The target is a DSBA-like thioredoxin domain-containing protein from Actinoalloteichus: MIEQTAADVPTDRGATSTLDVEIWFDFACPWCWIGARRWDAALARFAHADRVQTRWRSFELRPGYAGTPPRLLVEIMREDWAMDEATVTEILERIRSEGNTEGLQLRPESVRPVSTLDAHRLTQAAVEHGVGDAVRESLFTAYQRDLADLADRDLLTELAAAAGLDRAVAAQLWRTDAYSDVVHTEHARAAEVGATAVPAYRIGGGTHSGSLATEELLELLEEAWRARSSIPG

The starting binder is a nanobody (VHH) of 119 residues: QVQLVESGGGLVQAGGSLRLSCAASGYTNFIYNMGWYRQAPGKERELVAGIFSSDGFTYYADSVKGRFTISRDNAKNTVYLQMNSLKPEDTAVYYCAAQLYYDPNEAYWGQGTQVTVSS

Predicted complex (target, then binder):
């Protein structure tokens, strides 16, 4: 006898006990890498971390940006934004200092903005193959610390392979437009949920834009968990 | 297309205060940073203050540190410049500027608002 799915669906307490979290990020965003560390630290302290499902959502700081001719971010800040050298130094030192508090070697003075579309497409494929976290970390490290060109498909293939993604997956990706629509849809959803900056965190139905301390992230997790537990049923 | 509308300029006596506002509108949802620049007659445009969207970090020209405060209301995409202890040398046209995530190489500018500080 074939059971009917609706009447015999196994009780899935995960659906009522799982806390869904969305985090929007770009590899070009140093605060997103810092935010990932602070998120991990908050989860390590959260008593119900095993109930949290984190979904990393693609966002492009510079969609459609070709990065040609190559320019340093500091050149853009000084020349296009008319910032004096002391101001630029102050801004970059804050970024470096905050990265250091999380064990990250950020090098904002040497960064050259490039397209991150293919990096995001690759990360989407990596998620489907169970290595999304490793690939995301590899690409952050490559861009922010090692100053690598994340628009270079050969480099992307090598970085993802070192993080556990079969080279054939990347090769197939480059022959198609796979995941471009997913990247664009996730990017657009950030604005739909009220995000105004990255990193952005959607926790318990609330959206929080920008950099948050580990303690703030933990407080949001605890608040969202209590709110779910207090709902009748 | 982003549009920036400044308000709050005017005439004030030295030692006084003014609050400038800049509201951003248009099709962009993410402004990378917003800031205030000023230009006095015969001088080049100079940075006054700015604020980044990602972490709210504020930065100031040395000439205004301690006297001016920039702040942002993210819900309204509006930036404020509180100008205290105004001096005659603060007299200038004040321009709001924004850089968007979509085109970080190009700043968008408001039409400017005149601030005049008299003794």
């Amino acid at each position: 006898m074939i059971e009917q799915t609706a009447a015999d669906v196994p009780t899935d307490r995960g659906a009522t006990s799982t806390l869904d979290v969305e985090i929007w990020f770009d590899f070009a965003c140093p605060w997103c890498w810092i935010g990932a560390r602070r998120w991990d630290a908050a989860l390590a302290r959260f008593a119900h971390a095993d109930r949290v499902q984190t979904r990393w959502r693609s966002f492009e700081l510079r969609p459609g940006y070709a990065g040609t001719p190559p320019r340093l971010l500091v050149e853009i800040m000084r020349e296009d934004w008319a910032m004096d050298e002391a101001t630029v130094t102050e801004i970059l030192e804050r970024i470096r200092s905050e990265g250091n508090t999380e064990g990250l070697q950020l090098r904002p003075e040497s960064v050259r903005p490039v397209s991150t579309l293919d990096a995001h497409r690759l990360t989407q494929a990596a998620v489907e193959h169970g290595v999304g976290d490793a690939v995301r970390e590899s690409l952050f490290t490559a861009y922010q610390r090692d100053l690598a060109d994340l628009a270079d498909r050969d480099l992307l293939t090598e970085l993802a392979a070192a993080a556990g993604l079969d080279r054939a997956v990347a090769a197939q990706l480059w022959r198609t437009d796979a995941y471009s629509d997913v990247v664009h849809t996730e990017h657009a959803r950030a604005a739909e949920v009220g995000a105004t900056a990255v990193p952005a965190y959607r926790i318990g139905g609330g959206t929080h834009s920008g950099s948050l301390a580990t303690e703030e992230l933990l407080e949001l997790l605890e608040e969202a968990w209590r709110a779910r537990s207090s709902i009748p049923g | 297309q982003v549009q920036l509308v400044e308000s709050g300029g005017g005439l004030v006596q030295a030692g006084g205060s003014l609050r400038l506002s800049c509201a951003a509108s248009g099709y962009t949802n993410f402004i990378y940073n917003m800031g205030w620049y000023r230009q006095a007659p015969g001088k080049e445009r100079e940075l006054v203050a700015g604020i980044f969207s990602s972490d709210g970090f504020t930065y100031y020209a040395d000439s205004v540190k301690g006297r001016f405060t920039i702040s942002r209301d993210n819900a309204k995409n509006t930036v404020y410049l509180q100008m205290n202890s105004l001096k005659p040398e603060d007299t200038a046209v004040y321009y709001c500027a924004a850089q968007l995530y979509y085109d970080p190489n190009e700043a968008y500018w408001g039409q400017g608002t005149q601030v005049t500080v008299s003794s």

The site spans helices and loops. At the start, target Trp81, Met83 and Ile91 meet aromatic side chains of the binder, while target Phe59, Leu61, Arg62 and the stretch from Ala190 to Ala197 meet binding loops CDR1 and CDR3. Target Trp31, Arg94 and Ser211 face CDR2.

Numbering is sequential along each chain and follows no antibody scheme. Each round makes one binder substitution in the working design, the best so far. All structures and effects described here come from computation, not experiment.

Q: What does Ser54Lys, in CDR2, do to the starting design?

A: It is predicted to be severely damaging. Binder Ser54 rests against target Trp31 and shares a backbone hydrogen bond with target Ser211. With lysine, the binder cannot be placed reliably, which suggests that a long, positive side chain fits poorly here.

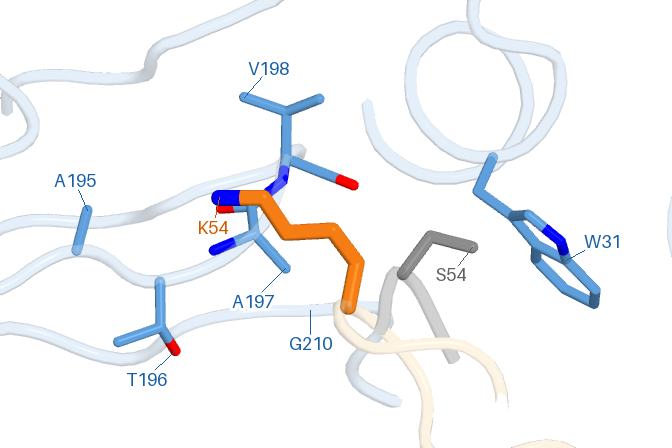
Ser54Lys laid onto the earlier pose near target Trp31, Val198 and Gly210, with the old side chain gray, the new one orange and target residues blue. In every panel, a dashed line is a polar contact in that particular model; the discussion ignores those that don't recur across predictions.

Q: How does the framework substitution Tyr59Leu fare?

A: The change is computed to be highly unfavorable. Binder Tyr59 lies across target Met83, Thr87 and Ile91, whereas the leucine variant yields no dependable model of the complex. Hydrophobicity alone seems unable to replace the broad tyrosine ring.

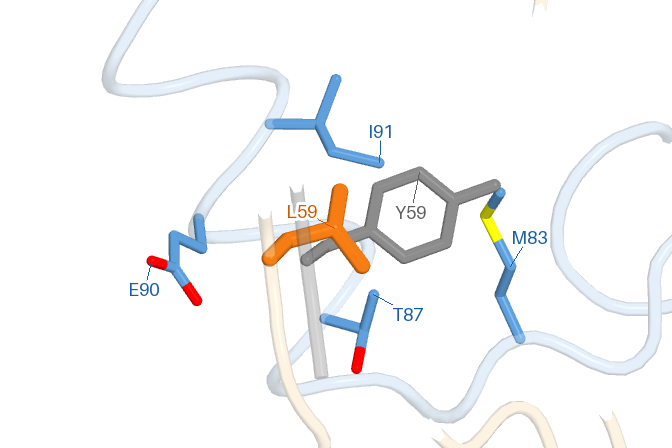
Tyr59Leu beside target Met83, Thr87, Glu90 and Ile91.

Q: What follows from Ser54Arg in CDR2?

A: Arginine is predicted to be very harmful. Serine's contacts with target Trp31 and Ser211 give way to an uncertain binding arrangement. As with lysine, bulk and positive charge are plausible causes, and the starting sequence remains the working design.

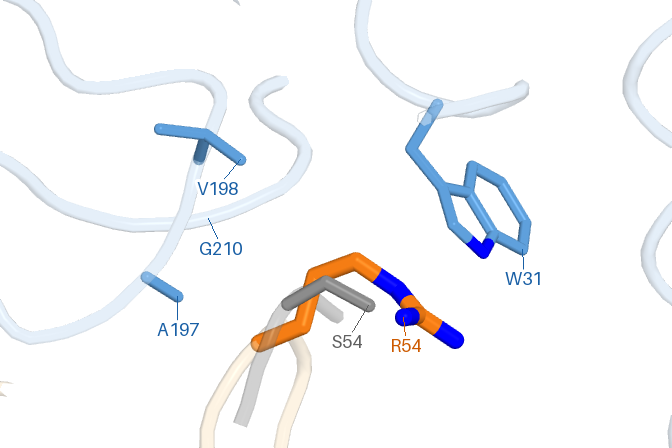
Ser54Arg with target Trp31, Ala197, Val198 and Gly210.

Q: What is the effect of Tyr32Glu in CDR1?

A: It is computed to be favorable, and Glu32 enters the working design. The tyrosine leans on target Trp81, while the glutamate has no consistent partner in this round, so contacts do not explain the gain. Attraction to nearby target Arg62 is one possibility.

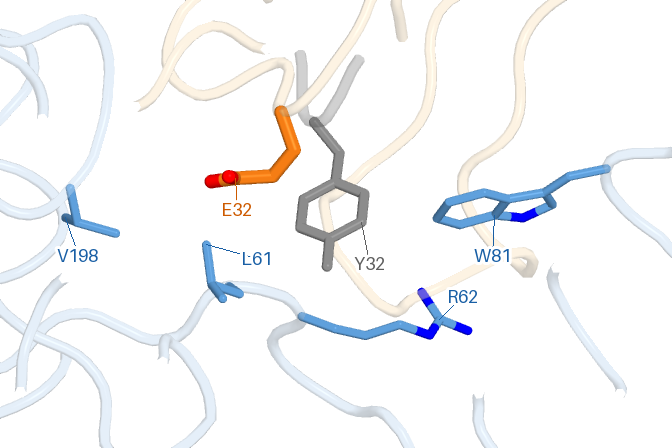
Tyr32Glu near target Leu61, Arg62, Trp81 and Val198.

Q: How does the design respond to Gln99Ile in CDR3?

A: This substitution is predicted to be helpful and is carried forward. Both side chains touch target Trp81, but nonpolar isoleucine probably suits the indole ring better than a polar amide does. Binder Tyr101 also gains contact with target Phe59.

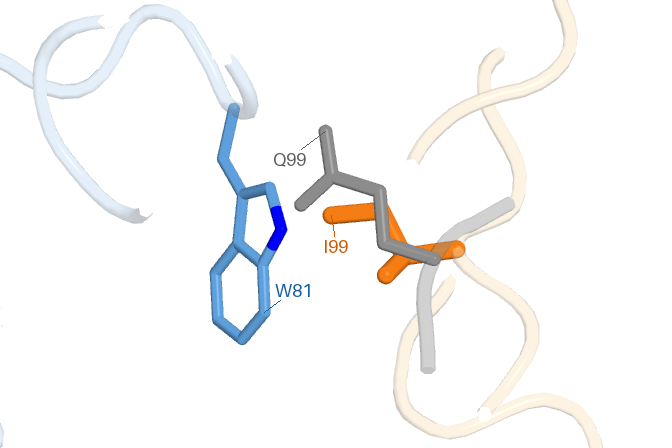
Gln99Ile next to target Trp81.

Q: What happens with Tyr59Glu in the framework?

A: Glutamate is predicted to be highly damaging. Where tyrosine covers target Met83, Thr87 and Ile91, the variant has no trustworthy placement. Taken with the leucine result, this suggests that the largely nonpolar patch wants an aromatic ring, and burying a charge may add to the cost.

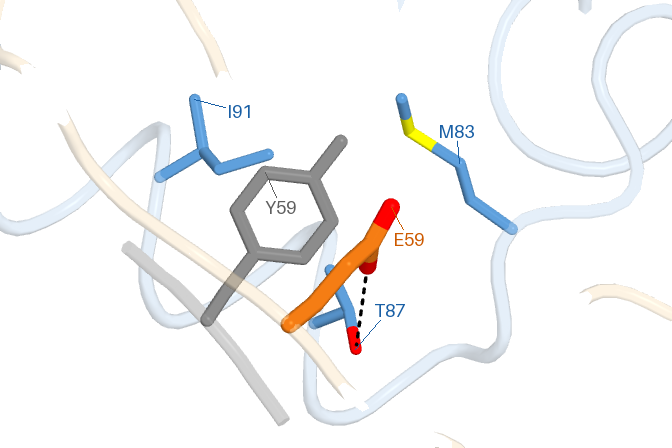
Tyr59Glu with target Met83, Thr87 and Ile91.

Q: What does Ser54Lys do with binder Glu32 and Ile99 in place?

A: It is again computed to be strongly unfavorable. This time lysine keeps serine's contact with target Trp31 and the backbone bond to target Ser211. However, binder Glu32, Asp55 and Tyr101 lose contacts they make in the working design with target Trp81, Trp31 and Phe59, respectively. Accommodating lysine may shift the wider interface.

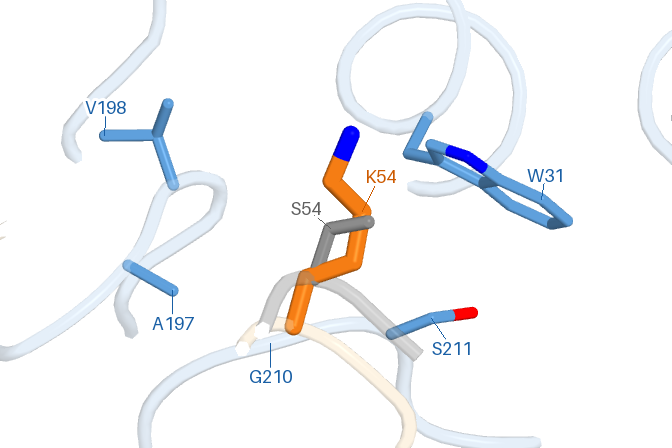
Ser54Lys near target Trp31, Gly210 and Ser211.

Q: What comes of Glu106Met in CDR3?

A: The swap is predicted to be harmful. Binder Glu106 touches target Asp80 despite their like charges. Methionine removes that repulsion but finds no lasting contact of its own. Elsewhere, binder Asn29 gains a hydrogen bond to the backbone of target Ala195 and binder Leu47 meets target Met83, so the contacts leave the decline largely unexplained.

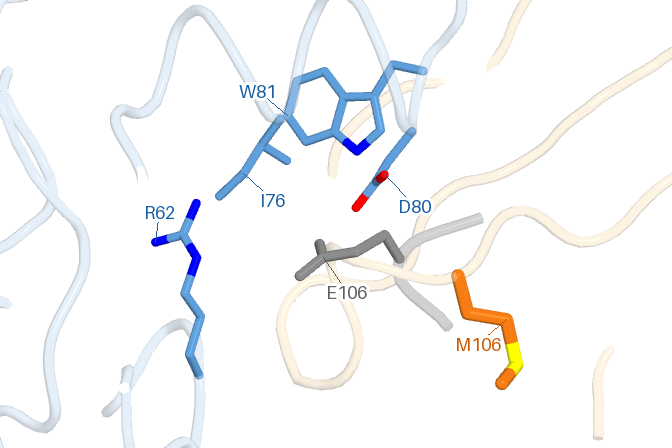
Glu106Met with target Arg62, Ile76, Asp80 and Trp81.

Q: How does Ile99Tyr, in CDR3, compare with the working design?

A: It is computed to be unfavorable. Tyrosine still touches target Trp81 and adds a hydrogen bond to the backbone of target Asp80, and binder Asn29 gains contacts too. Yet binder Phe30 parts from target Ala191, and binder Tyr101 from target Phe59. The larger side chain may nudge those rings out of position.

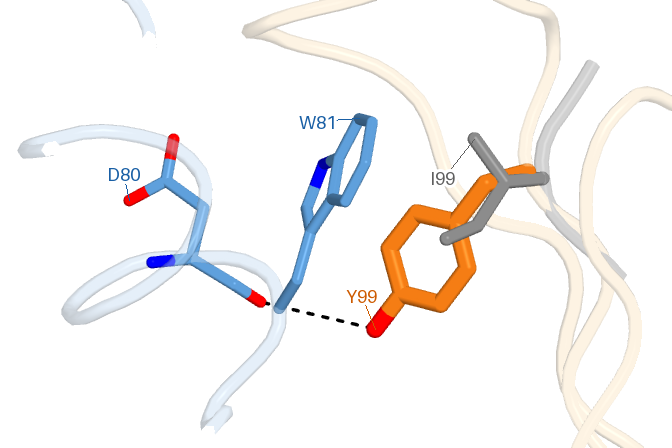
Ile99Tyr beside target Asp80 and Trp81.

Q: What is the result of Phe57Asp in CDR2?

A: Aspartate here is predicted to be very damaging. Binder Phe57 spreads over target Glu90, Ile91 and Arg94. Aspartate reaches only the arginine, forming a salt bridge that apparently cannot make up for the ring's coverage of this helix.

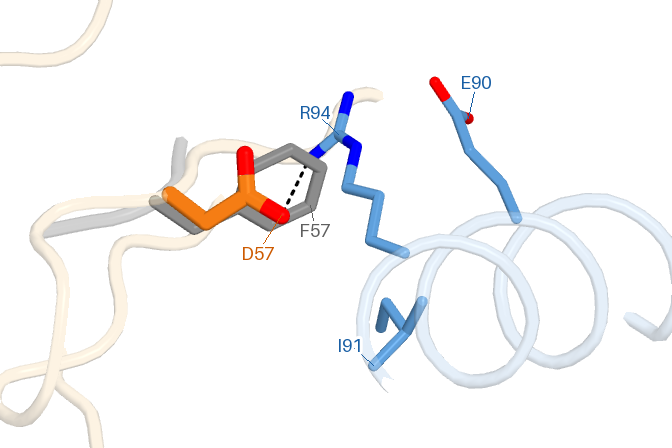
Phe57Asp with target Glu90, Ile91 and Arg94.

Q: How does Asn33Gln in CDR1 turn out?

A: The extra methylene is predicted to be harmful. Asparagine only grazes target Trp81 and Met83, while glutamine settles against that tryptophan. Binder Asn29 and Phe30 gain hydrogen bonds to the target backbone, but binder Glu32, Ser54 and Tyr101 lose their packing with target Trp81, Trp31 and Phe59, respectively. A closer fit at one spot seems to loosen others.

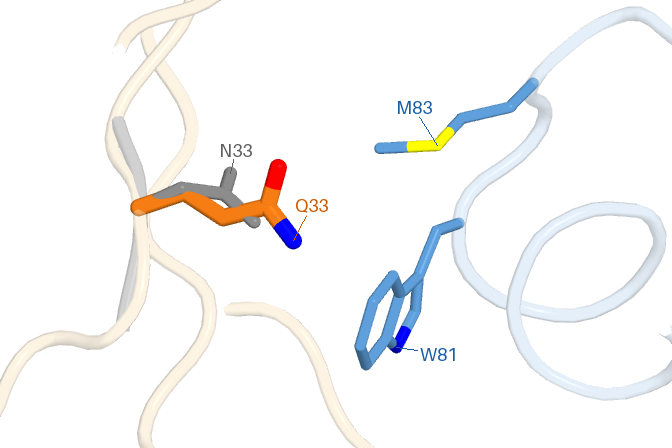
Asn33Gln near target Trp81 and Met83.

Q: What does Phe30His do in CDR1?

A: Histidine is computed to be unfavorable. Binder Phe30 nestles among target Phe59, Ala190, Ala191, Ala195, Thr196 and Ala197, and of these histidine retains only Phe59. The smaller, more polar ring is probably a poor match for this alanine-rich pocket.

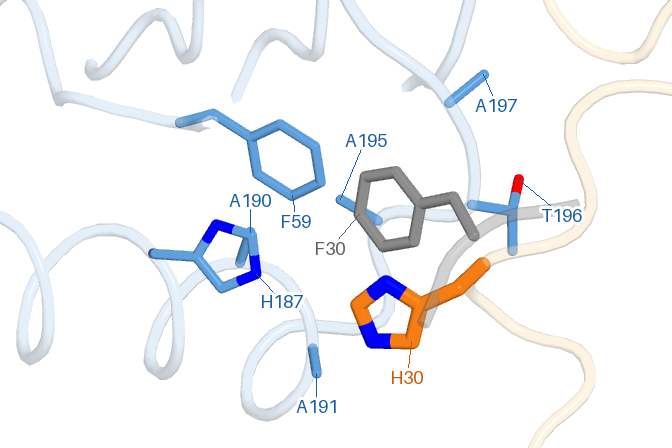
Phe30His among target Phe59, His187, Ala190, Ala195 and Ala197.

Q: How does the design fare with Ile31Gln in CDR1?

A: This is predicted to be severely harmful. Either side chain merely brushes target Thr196, so local contacts do not account for so large an effect. Elsewhere, binder Phe30, Glu32 and Tyr37 each lose some packing, and binder Asp62 approaches the like-charged target Asp84. Isoleucine may help support the shape of the loop.

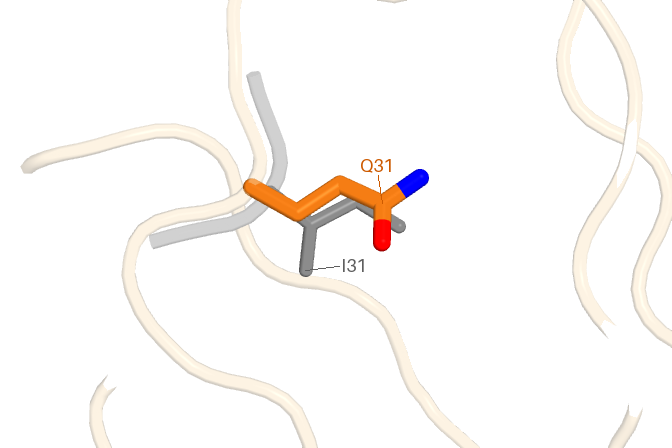
Ile31Gln, with no target residue close enough to be drawn.

Q: What is the effect of Ile99Asp in CDR3?

A: It is predicted to be damaging. Aspartate stays against target Trp81, but binder Phe30, Leu47 and Tyr101 lose touch with target Ala191, Thr87 and Phe59, respectively. Since isoleucine outperforms glutamine, tyrosine and aspartate, the position appears to prefer a nonpolar side chain of moderate size.

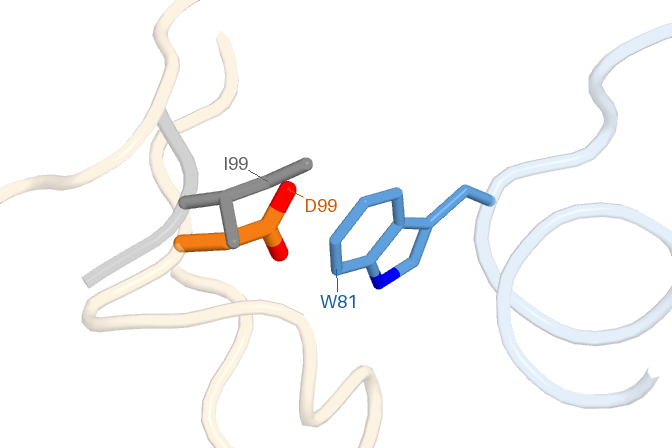
Ile99Asp beside target Trp81.

Q: What happens with Pro104Leu in CDR3?

A: Leucine is predicted to be highly advantageous and joins the working design. Proline, which touches the target in the starting complex, has no persistent contact by this round. Leucine fits among target Arg62, Tyr65, Ile76, Trp81 and Pro113 and restores a hydrogen bond from the binder backbone to target Trp81. Binder Tyr101 also gains contact with target Ala197 and hydrogen bonds with target Arg62 and Val198. Leucine likely fills a mostly hydrophobic pocket, and removing proline's constraint may let the loop settle.

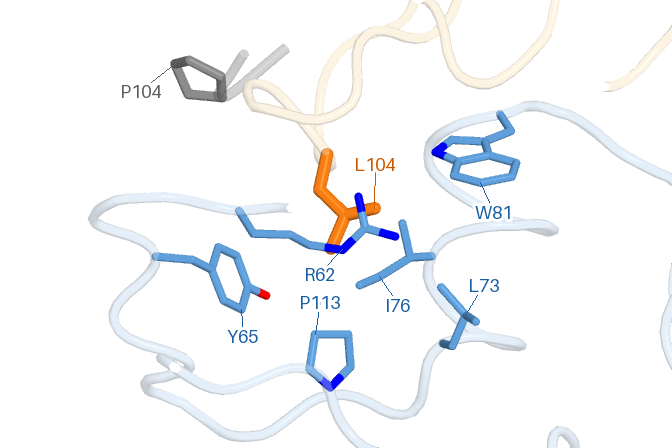
Pro104Leu, with the old binder laid onto the new pose, among target Arg62, Tyr65, Leu73, Ile76, Trp81 and Pro113.

Q: What comes of Phe52Leu in CDR2?

A: The substitution is computed to be unfavorable. Binder Phe52 bridges target Trp81 and Ile91, while leucine reaches only the latter, presumably because it is smaller. Binder Tyr101 also loses its backbone hydrogen bond to target Arg62, and binder Asn105 trades a hydrogen bond with target Asp80 for one with target Arg71.

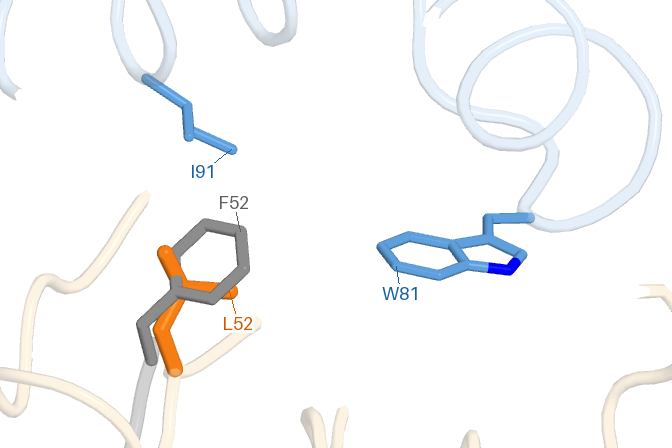
Phe52Leu with target Trp81 and Ile91.

Q: How does Ser54Ile in CDR2 affect the design?

A: Isoleucine is predicted to be harmful. It preserves serine's contacts with target Trp31 and Ser211 and adds target Gly210. However, binder Asp55 separates from target Trp31, and binder Glu32 and Phe52 from target Trp81. Even uncharged bulk seems to unseat other parts of the binder.

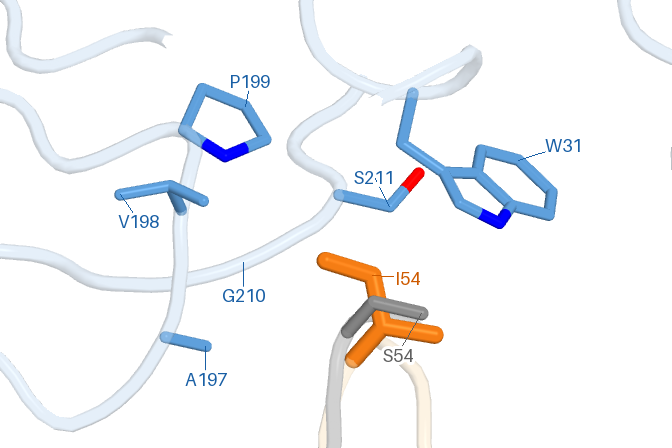
Ser54Ile near target Trp31, Pro199, Gly210 and Ser211.

The best design overall carries Tyr32Glu, Gln99Ile and Pro104Leu, and is computed to be far more favorable than the start: QVQLVESGGGLVQAGGSLRLSCAASGYTNFIENMGWYRQAPGKERELVAGIFSSDGFTYYADSVKGRFTISRDNAKNTVYLQMNSLKPEDTAVYYCAAILYYDLNEAYWGQGTQVTVSS

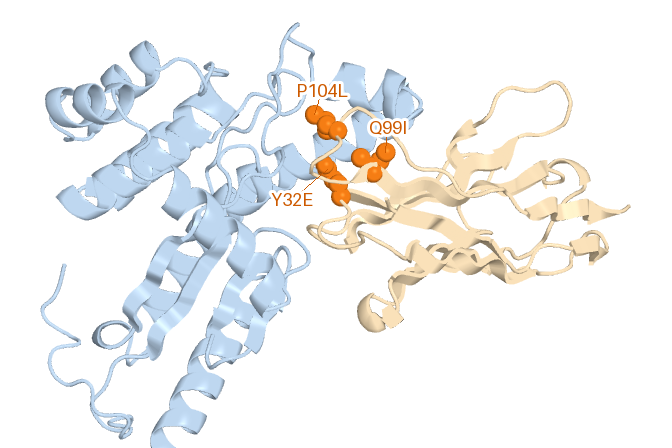
The whole final complex, with the target pale blue, the binder pale orange and the side chains from Tyr32Glu, Gln99Ile and Pro104Leu as orange spheres.

For this target, the predictions favor nonpolar packing around target Trp81. On the binder, that means leucine at 104 in the adjoining pocket, isoleucine at 99 against the tryptophan, and phenylalanine at 52 reaching across to target Ile91. Glutamate is preferred to tyrosine at binder position 32, where the final model shows a salt bridge with target Arg62.

Aromatic rings carry much of the remaining interface. The models favor binder Phe30 in the alanine-rich pocket, and binder Phe57 and Tyr59 along the helix bearing target Ile91. Binder Tyr101 against target Phe59 and the salt bridge from binder Asp55 to target Arg94 also feature, though neither position is tested directly. Binder position 54 does best as a small serine, and binder Ile31, Asn33 and Glu106 are worth keeping despite their limited contacts.

The predictions argue against bulk or positive charge at binder position 54, and against smaller or more polar replacements for the rings at binder positions 30, 52, 57 and 59. They also disfavor gaining a hydrogen bond or salt bridge at the expense of established packing.